User: Which surface does this nanobody cover on its target, a MarR family transcriptional regulator from Halococcus?

Target: MSDVVELGVSLLANLDDDELDLATAIDRLETVTSDPHTTRTILDTAEKRGIIERADGRIRVRSGGFVRFERDVVTREGEFTCRRCGASITTGYFVQFDAGEHGPFGSSCIRKVIGRR

Starting nanobody: QVQLVESGGGLVQAGGTLKLSCAASGSISSFNIMAWYRQAPGKQRELVASITGGGTTHYADSVKGRFTISKDNAENTLYLRMNSLKPEDTAVYYCKAVRFLRLGSPVYWGQGTQVTVSS

Predicted structure:
């Protein structure tokens, strides 16, 4: 399904990291999809588009994008489960990509998903 | 419909060890996250530990280094091994499972198992 793949590629294209280990990248992509085949398709697609390079269990990010918190992250009040850690949260953080919105997350978890501290 | 049933709770002295189990009535390999929560009297339910489908774990600061979450997809069971138990760990412990679907994110809860840590 192209929507999920495009969301995953958008996440990779907008990471703040210059480089990260493959396991960390897969953990972040797990917030998008639980299907290993889809995760592989996201990685393959991002590599084909020149967004990432893979070598020796590492991912080098070649895109110049990044998430601007004040502009690209919105909050909503409600009852949510954080897509990264599973915590019950009342304020959901959502990253706005061209391919679509990604979330909800808790405030600390969204920073970890996009590679910020 | 997936049902979650916790077991392994009980009374234990401070410093002791317990292992909780959460048996699922169906396959757990389809859940994006499984987690243990706890609720002490008069307090809000809080996350204790979680594990993703790929095996990544997260822990509350209060239990880090003492508790270990794990799962066995073949047995459709989630575990929580609790070492070095303290009286403040006394609570009802709940199992949670989450699927993230395009339309909605169904959440399943167990009914809980009581853990009591005596001083």
């Amino acid at each position: 399904m192209s929507d999920v793949v495009e969301l995953g590629v958008s996440l990779l294209a907008n990471l703040d990291d210059d480089e990260l280990d493959l396991a960390t990248a897969i953990d972040r992509l797990e917030t998008v999809t639980s299907d290993p085949h889809t995760t592989r398709t996201i990685l393959d697609t991002a590599e084909k588009r020149g967004i990432i390079e893979r070598a020796d269990g590492r991912i080098r990010v070649r895109s110049g994008g990044f998430v601007r918190f004040e502009r690209d992250v919105v909050t909503r009040e409600g009852e949510f489960t954080c897509r990264r850690c599973g915590a019950s949260i009342t304020t959901g953080y959502f990253v706005q990509f061209d391919a679509g919105e990604h979330g909800p997350f808790g405030s600390s978890c969204i920073r970890k998903v996009i590679g910020r501290r | 419909q997936v049902q979650l049933v916790e077991s392994g709770g009980g009374l234990v002295q401070a410093g002791g060890t317990l292992k909780l189990s959460c048996a699922a009535s169906g396959s757990i390999s389809s859940f994006n996250i499984m987690a243990w929560y706890r609720q002490a009297p008069g307090k809000q339910r809080e996350l204790v530990a979680s594990i993703t489908g790929g095996g990544t774990t997260h822990y509350a600061d209060s239990v880090k280094g003492r508790f270990t979450i794990s799962k066995d997809n073949a047995e459709n069971t989630l575990y929580l091994r609790m070492n070095s138990l303290k009286p403040e760990d006394t609570a009802v412990y709940y199992c949670k499972a989450v699927r993230f679907l395009r339309l909605g994110s169904p959440v399943y809860w167990g009914q809980g198992t009581q853990v009591t840590v005596s001083s």

Advisor: It covers two patches of the target: an acidic helix bearing Asp27 and Glu30, with Ser34 just beyond it, and a strand-loop-strand segment from Thr81 to Ser88. Numbering is sequential along each chain, not an antibody scheme. All structures and outcomes here are computed predictions, not measurements.

User: What happens with I33N in CDR1 and F100Y in CDR3?

Advisor: Predicted binding is much weaker. Originally, Ile33 rests against target Gly86, and Phe100 against target Thr81 and Arg83. Both mutations add polarity, which may disturb that packing, but the variant cannot be placed reliably and neither mutation is isolated.

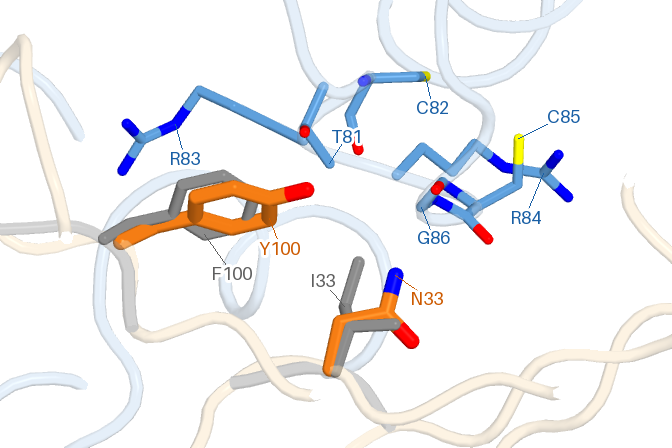
I33N and F100Y overlaid on the earlier pose near target Thr81, Arg83 and Gly86, with old side chains gray, new ones orange and target residues blue. Only one of the repeated predictions is pictured each time, with dashes for its possible hydrogen bonds; only those that persist from model to model count as bonds in the text.

User: What about G53K in CDR2?

Advisor: It ranks worse than the start. The backbone of Gly53 hydrogen-bonds to target Glu30. Lysine might seem a natural partner for that acid, but the prediction gives no dependable pose to show such a pairing.

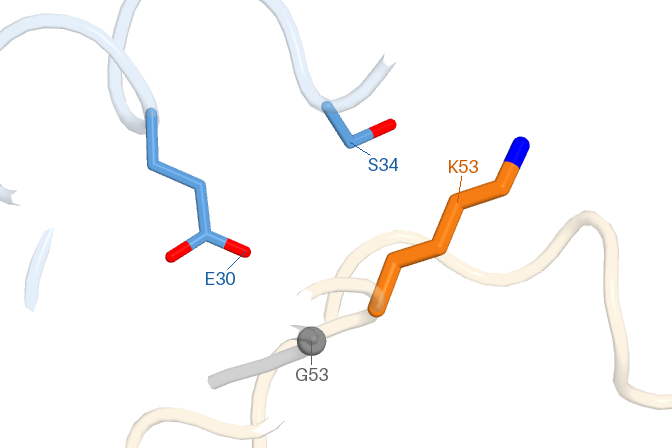
G53K beside target Glu30 and Ser34.

User: And S50F in CDR2 with K96H in CDR3?

Advisor: Predicted binding is greatly reduced. Ser50 hydrogen-bonds to the backbone of target Cys85, while Lys96 bonds to target Thr81, Ser88 and the Gly86 backbone. Phenylalanine has no hydroxyl and histidine lacks lysine's reach, so either could break this network, though the new arrangement is uncertain.

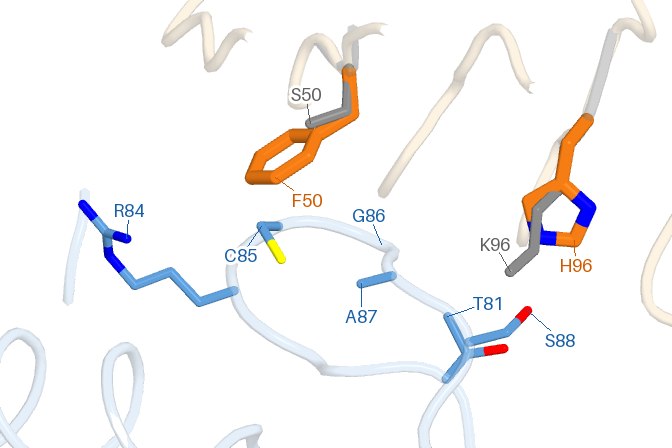
S50F and K96H overlaid on the earlier pose, with target Thr81, Cys85, Gly86 and Ser88.

User: How does F100E fare?

Advisor: It ranks far worse. Glutamate could in principle pair with target Arg83, but it replaces the ring lying against that residue and Thr81, and no trustworthy pose emerges. Packing probably matters more here than opposite charge.

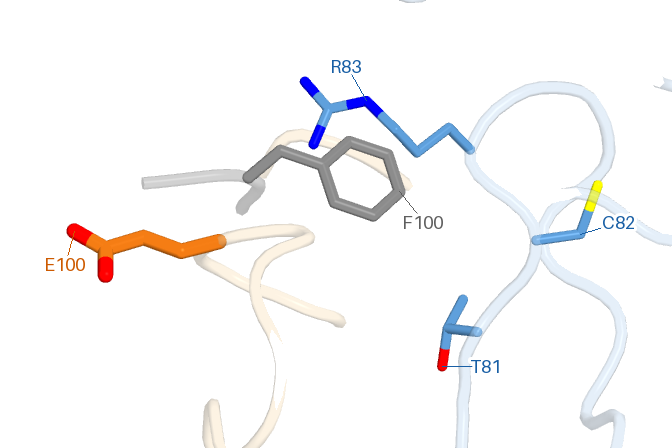
F100E with target Thr81, Cys82 and Arg83.

User: What do I33Q and V98I do together?

Advisor: They make predicted binding much weaker. Ile33 meets target Gly86, and Val98 in CDR3 meets target Thr81. A polar amide at the first spot or extra bulk at the second may fit poorly, but the variant's placement is too uncertain to tell.

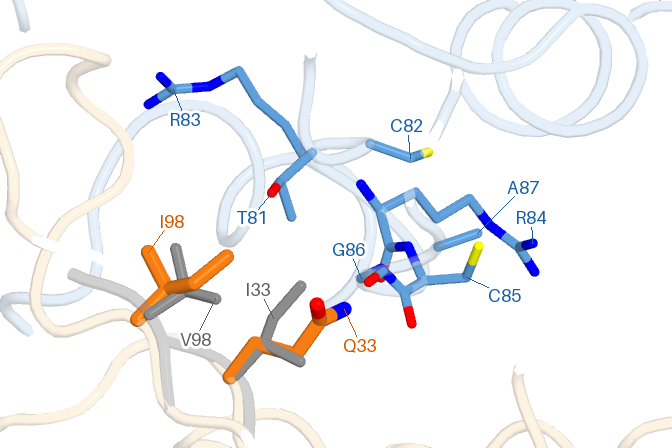
I33Q and V98I overlaid on the earlier pose near target Thr81, Arg83 and Gly86.

User: Suppose G54Y in CDR2 accompanies F100Y?

Advisor: That variant ranks far worse than the start. Gly54 offers its backbone to target Glu30, and Phe100 packs against target Thr81 and Arg83; where the tyrosines would sit is unresolved. Both variants containing F100Y fare badly, which casts suspicion on it without isolating it.

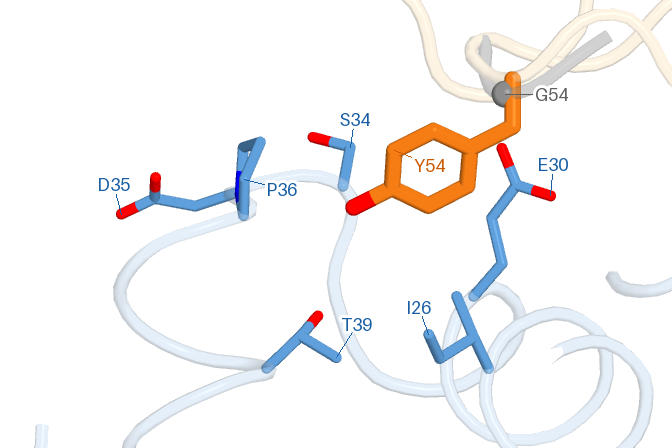
G54Y among target Ile26, Glu30, Ser34 and Pro36.

User: What about R102L and P106D, both in CDR3?

Advisor: Predicted binding is much stronger, and this becomes the working design. Arg102 only grazes target Asp3, Pro106 has no consistent partner, and neither replacement holds a steady contact. Meanwhile, the binder's Phe100 trades target Thr81 for Thr31. The loop may settle differently, but direct contacts do not explain the gain, and neither mutation can take sole credit.

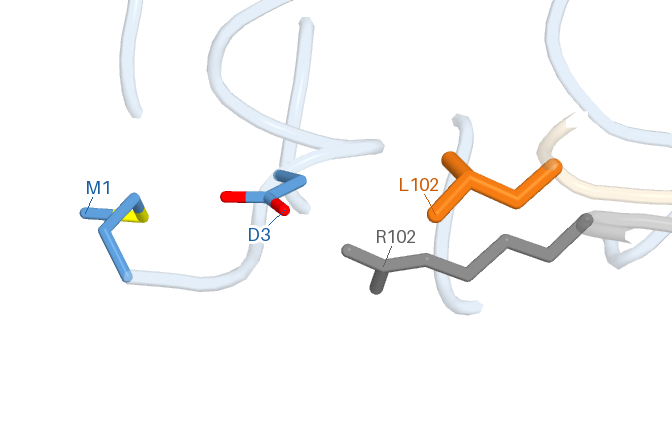
R102L near target Met1 and Asp3.

User: How does G53K behave on this new background?

Advisor: It ranks far worse than the working design. Gly53 here just brushes target Glu30, whereas Lys53 lies against target Ser34. The binder's Phe100 returns from target Thr31 to Thr81, and its Ile33 swaps target Arg83 for Cys85. Lysine may therefore shift the wider interface unfavorably.

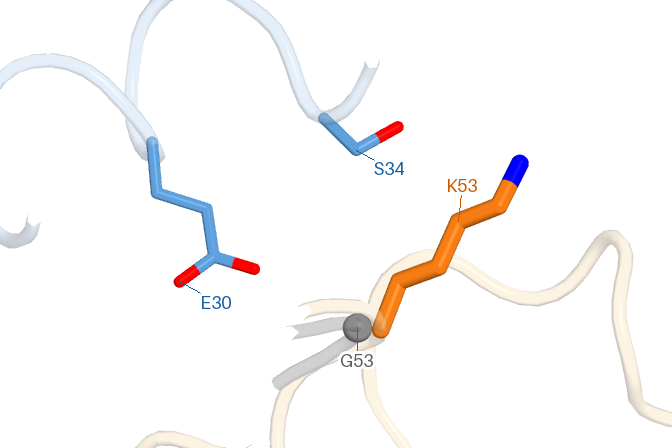
G53K on the working design, with target Glu30 and Ser34.

User: And S105N in CDR3?

Advisor: Predicted binding is improved, so S105N joins R102L and P106D in the working design. Ser105 has no lasting target contact, but Asn105 hydrogen-bonds to target Arg83 and the backbone of Thr81. Its amide reaches farther and can both donate and accept hydrogen bonds, which plausibly explains the gain.

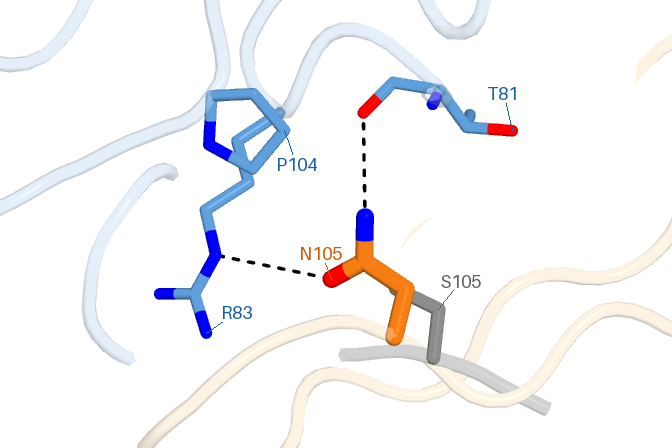
S105N with target Thr81, Arg83 and Pro104.

User: What does H58N do in CDR2?

Advisor: It weakens predicted binding. His58 sits against target Arg84 and Cys85, which Asn58 scarcely reaches. The smaller amide apparently cannot replace the ring's packing surface.

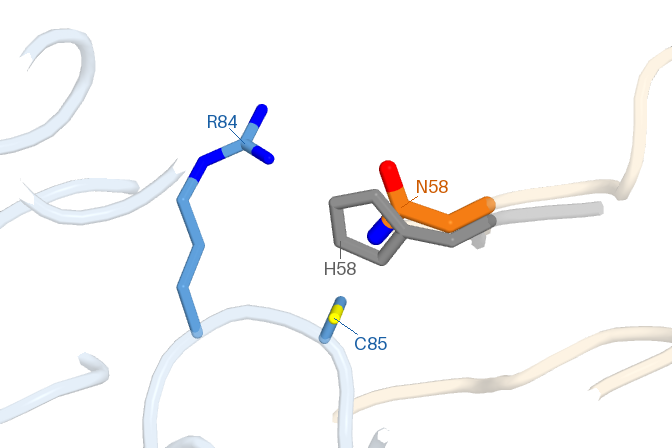
H58N beside target Arg84 and Cys85.

User: How about G54F?

Advisor: Predicted binding is essentially unchanged, so Gly54 stays. Phe54 keeps the backbone hydrogen bond to target Glu30 and adds packing against Ile26, Glu30, Ser34 and Pro36 of the target. The binder's Gly53 also gains a backbone bond to that glutamate. There seems to be room for a ring, but the added contacts bring no clear benefit.

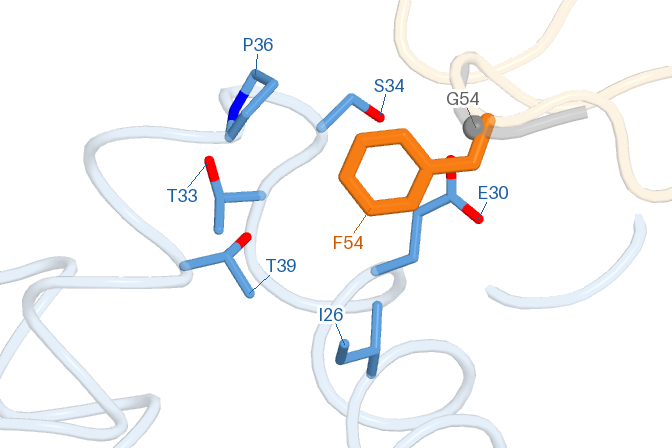
G54F among target Ile26, Glu30, Ser34 and Pro36.

User: What comes of F100N?

Advisor: Predicted binding is sharply reduced. In the working design, Phe100 touches target Thr31 and Arg83, linking the two patches; with asparagine, the complex has no reliable geometry. As with glutamate, the likely problem is losing a broad nonpolar surface.

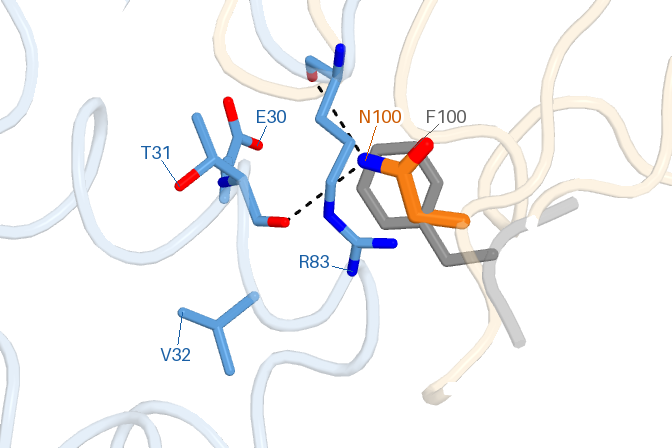
F100N near target Glu30, Thr31, Val32 and Arg83.

User: And G55S in CDR2?

Advisor: It ranks about the same and is not kept. Gly55 makes only glancing contact with target Glu30, and Ser55 finds no regular partner, suggesting a peripheral position.

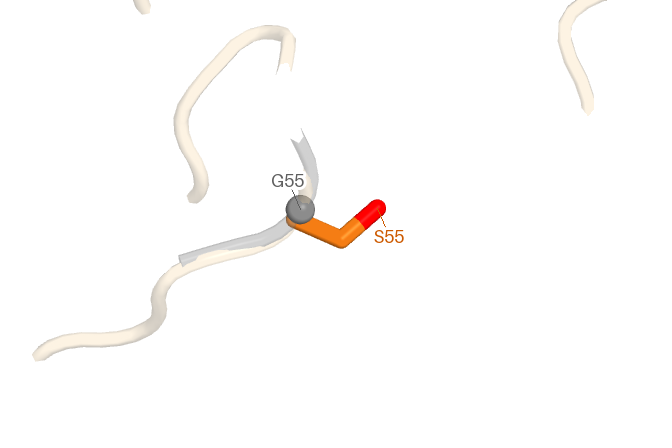
G55S, with no target residue close enough to draw.

User: What happens with L102A?

Advisor: Predicted binding is about unchanged, and leucine stays. In the current working design, Leu102 leans on target Asp3, a contact alanine gives up at no evident cost. This hints that the earlier gain owes more to removing Arg102, or to P106D, than to leucine itself.

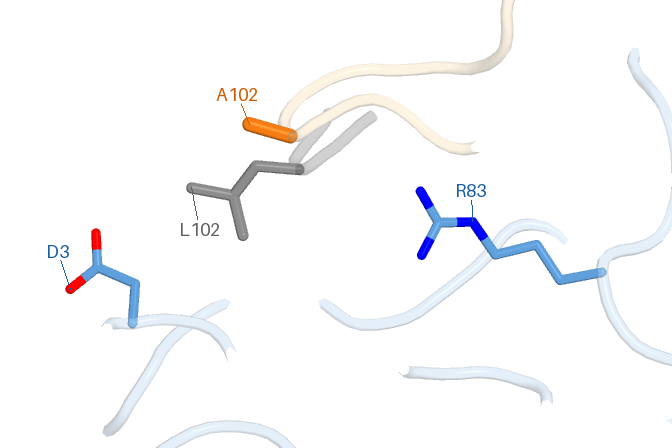
L102A with target Asp3 and Arg83.

User: How does F31N in CDR1 rank?

Advisor: Far worse. Phe31 only skims target Ser34, and Asn31 has no stable contact, so the interface contacts hardly account for such a drop. The ring might support the shape of the binder's own loop.

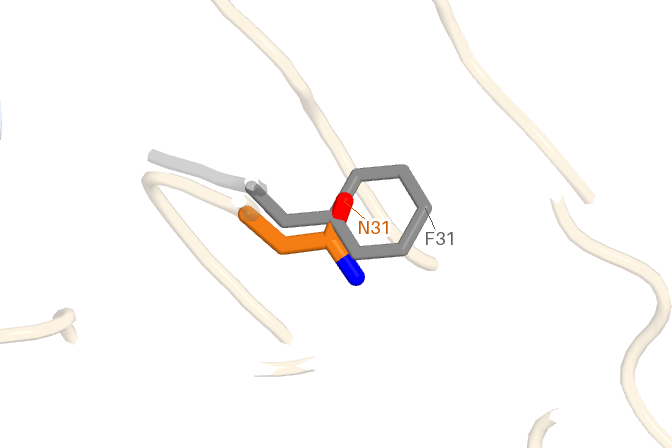
F31N, with no target residue within drawing range.

User: What about N32H in CDR1 with L102Y?

Advisor: The pair gives much weaker predicted binding. Beforehand, Asn32 lightly touches target Thr33 and Ser34, and Leu102 meets target Asp3. Either larger side chain could crowd its surroundings, but the variant has no well-defined pose and the two effects cannot be separated.

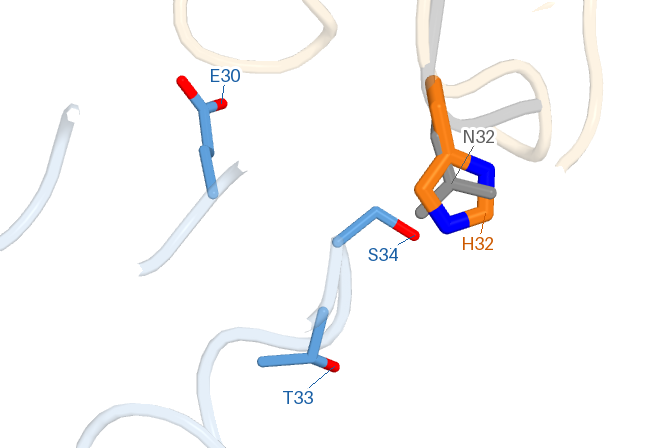
N32H near target Glu30, Thr33 and Ser34.

User: And G53H together with L101Q in CDR3?

Advisor: Predicted binding holds roughly level, and neither is carried forward. Gly53 grazes target Glu30 and Ser34, while His53 rests on that serine. Gln101 preserves Leu101's backbone hydrogen bond to target Arg83, although the binder's Gly104 loses its own. Since histidine is tolerated in this pair, lysine's trouble at position 53 may reflect its charge or length more than the loss of glycine.

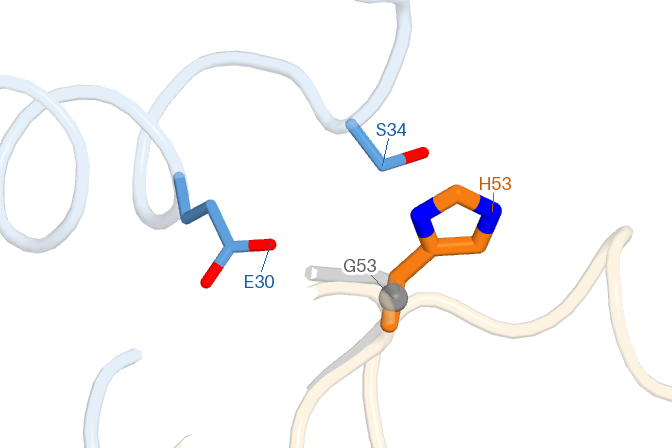
G53H beside target Glu30 and Ser34.

User: What does G54W do?

Advisor: It ranks about level with the working design, which keeps glycine. Trp54 retains the backbone bond to target Glu30, lies against target Glu30, Ser34 and Pro36, and hydrogen-bonds to the Ser34 backbone. The binder's Gly53 again gains a backbone bond to the glutamate. As with phenylalanine, more contact does not translate into stronger predicted binding.

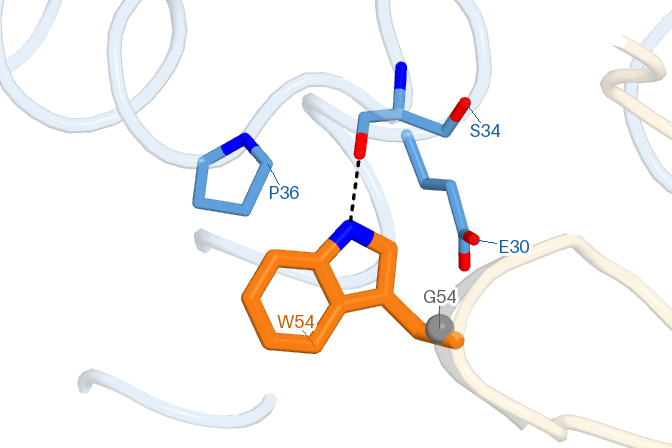
G54W with target Glu30, Ser34 and Pro36.

User: Which design is best overall, and what does this target want from a binder?

Advisor: The best carries R102L, S105N and P106D. It ranks far better than the start, with moderate confidence in its predicted interface.

Final nanobody: QVQLVESGGGLVQAGGTLKLSCAASGSISSFNIMAWYRQAPGKQRELVASITGGGTTHYADSVKGRFTISKDNAENTLYLRMNSLKPEDTAVYYCKAVRFLLLGNDVYWGQGTQVTVSS

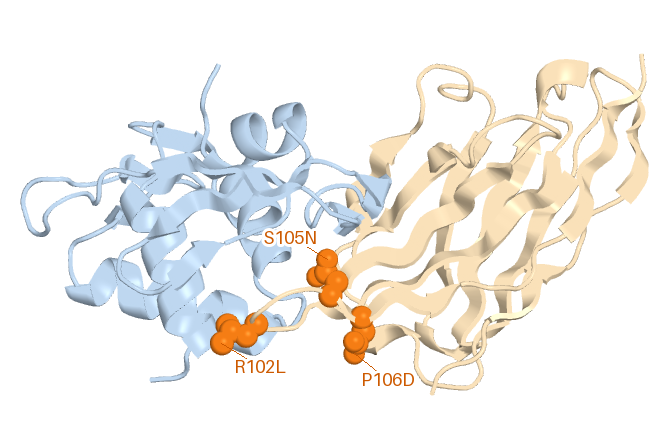
The whole final complex, with the target pale blue, the binder pale orange and the side chains from R102L, S105N and P106D as orange spheres.

Along the target's Thr81 to Ser88 segment, the predictions favor hydrogen-bonding side chains that can reach its backbone: the binder's Tyr37, Ser50, Lys96 and Asn105. Packing comes from nonpolar Ile33, Leu47 and Val98 and the ring of His58. Phe100 bridges target Thr31 and Arg83, and the backbones of binder residues 101 and 104 also hold that arginine. On the acidic helix, target Asp27 and Glu30 are met by neutral donors, the binder's Thr52, Thr56 and Gly54 backbone.

Within the binder, the predictions disfavor polar replacements for Phe100, lysine at 53, and asparagine at 31 or 58. Polar residues at 33 and rings at 50 and 96 also look risky, though that evidence comes only from paired mutations. Phenylalanine or tryptophan at 54, serine at 55 and alanine at 102 are tolerated without gain. What the predictions reward is keeping the central contacts while adjusting CDR3, with R102L and P106D together and an amide at 105 that reaches target Thr81 and Arg83.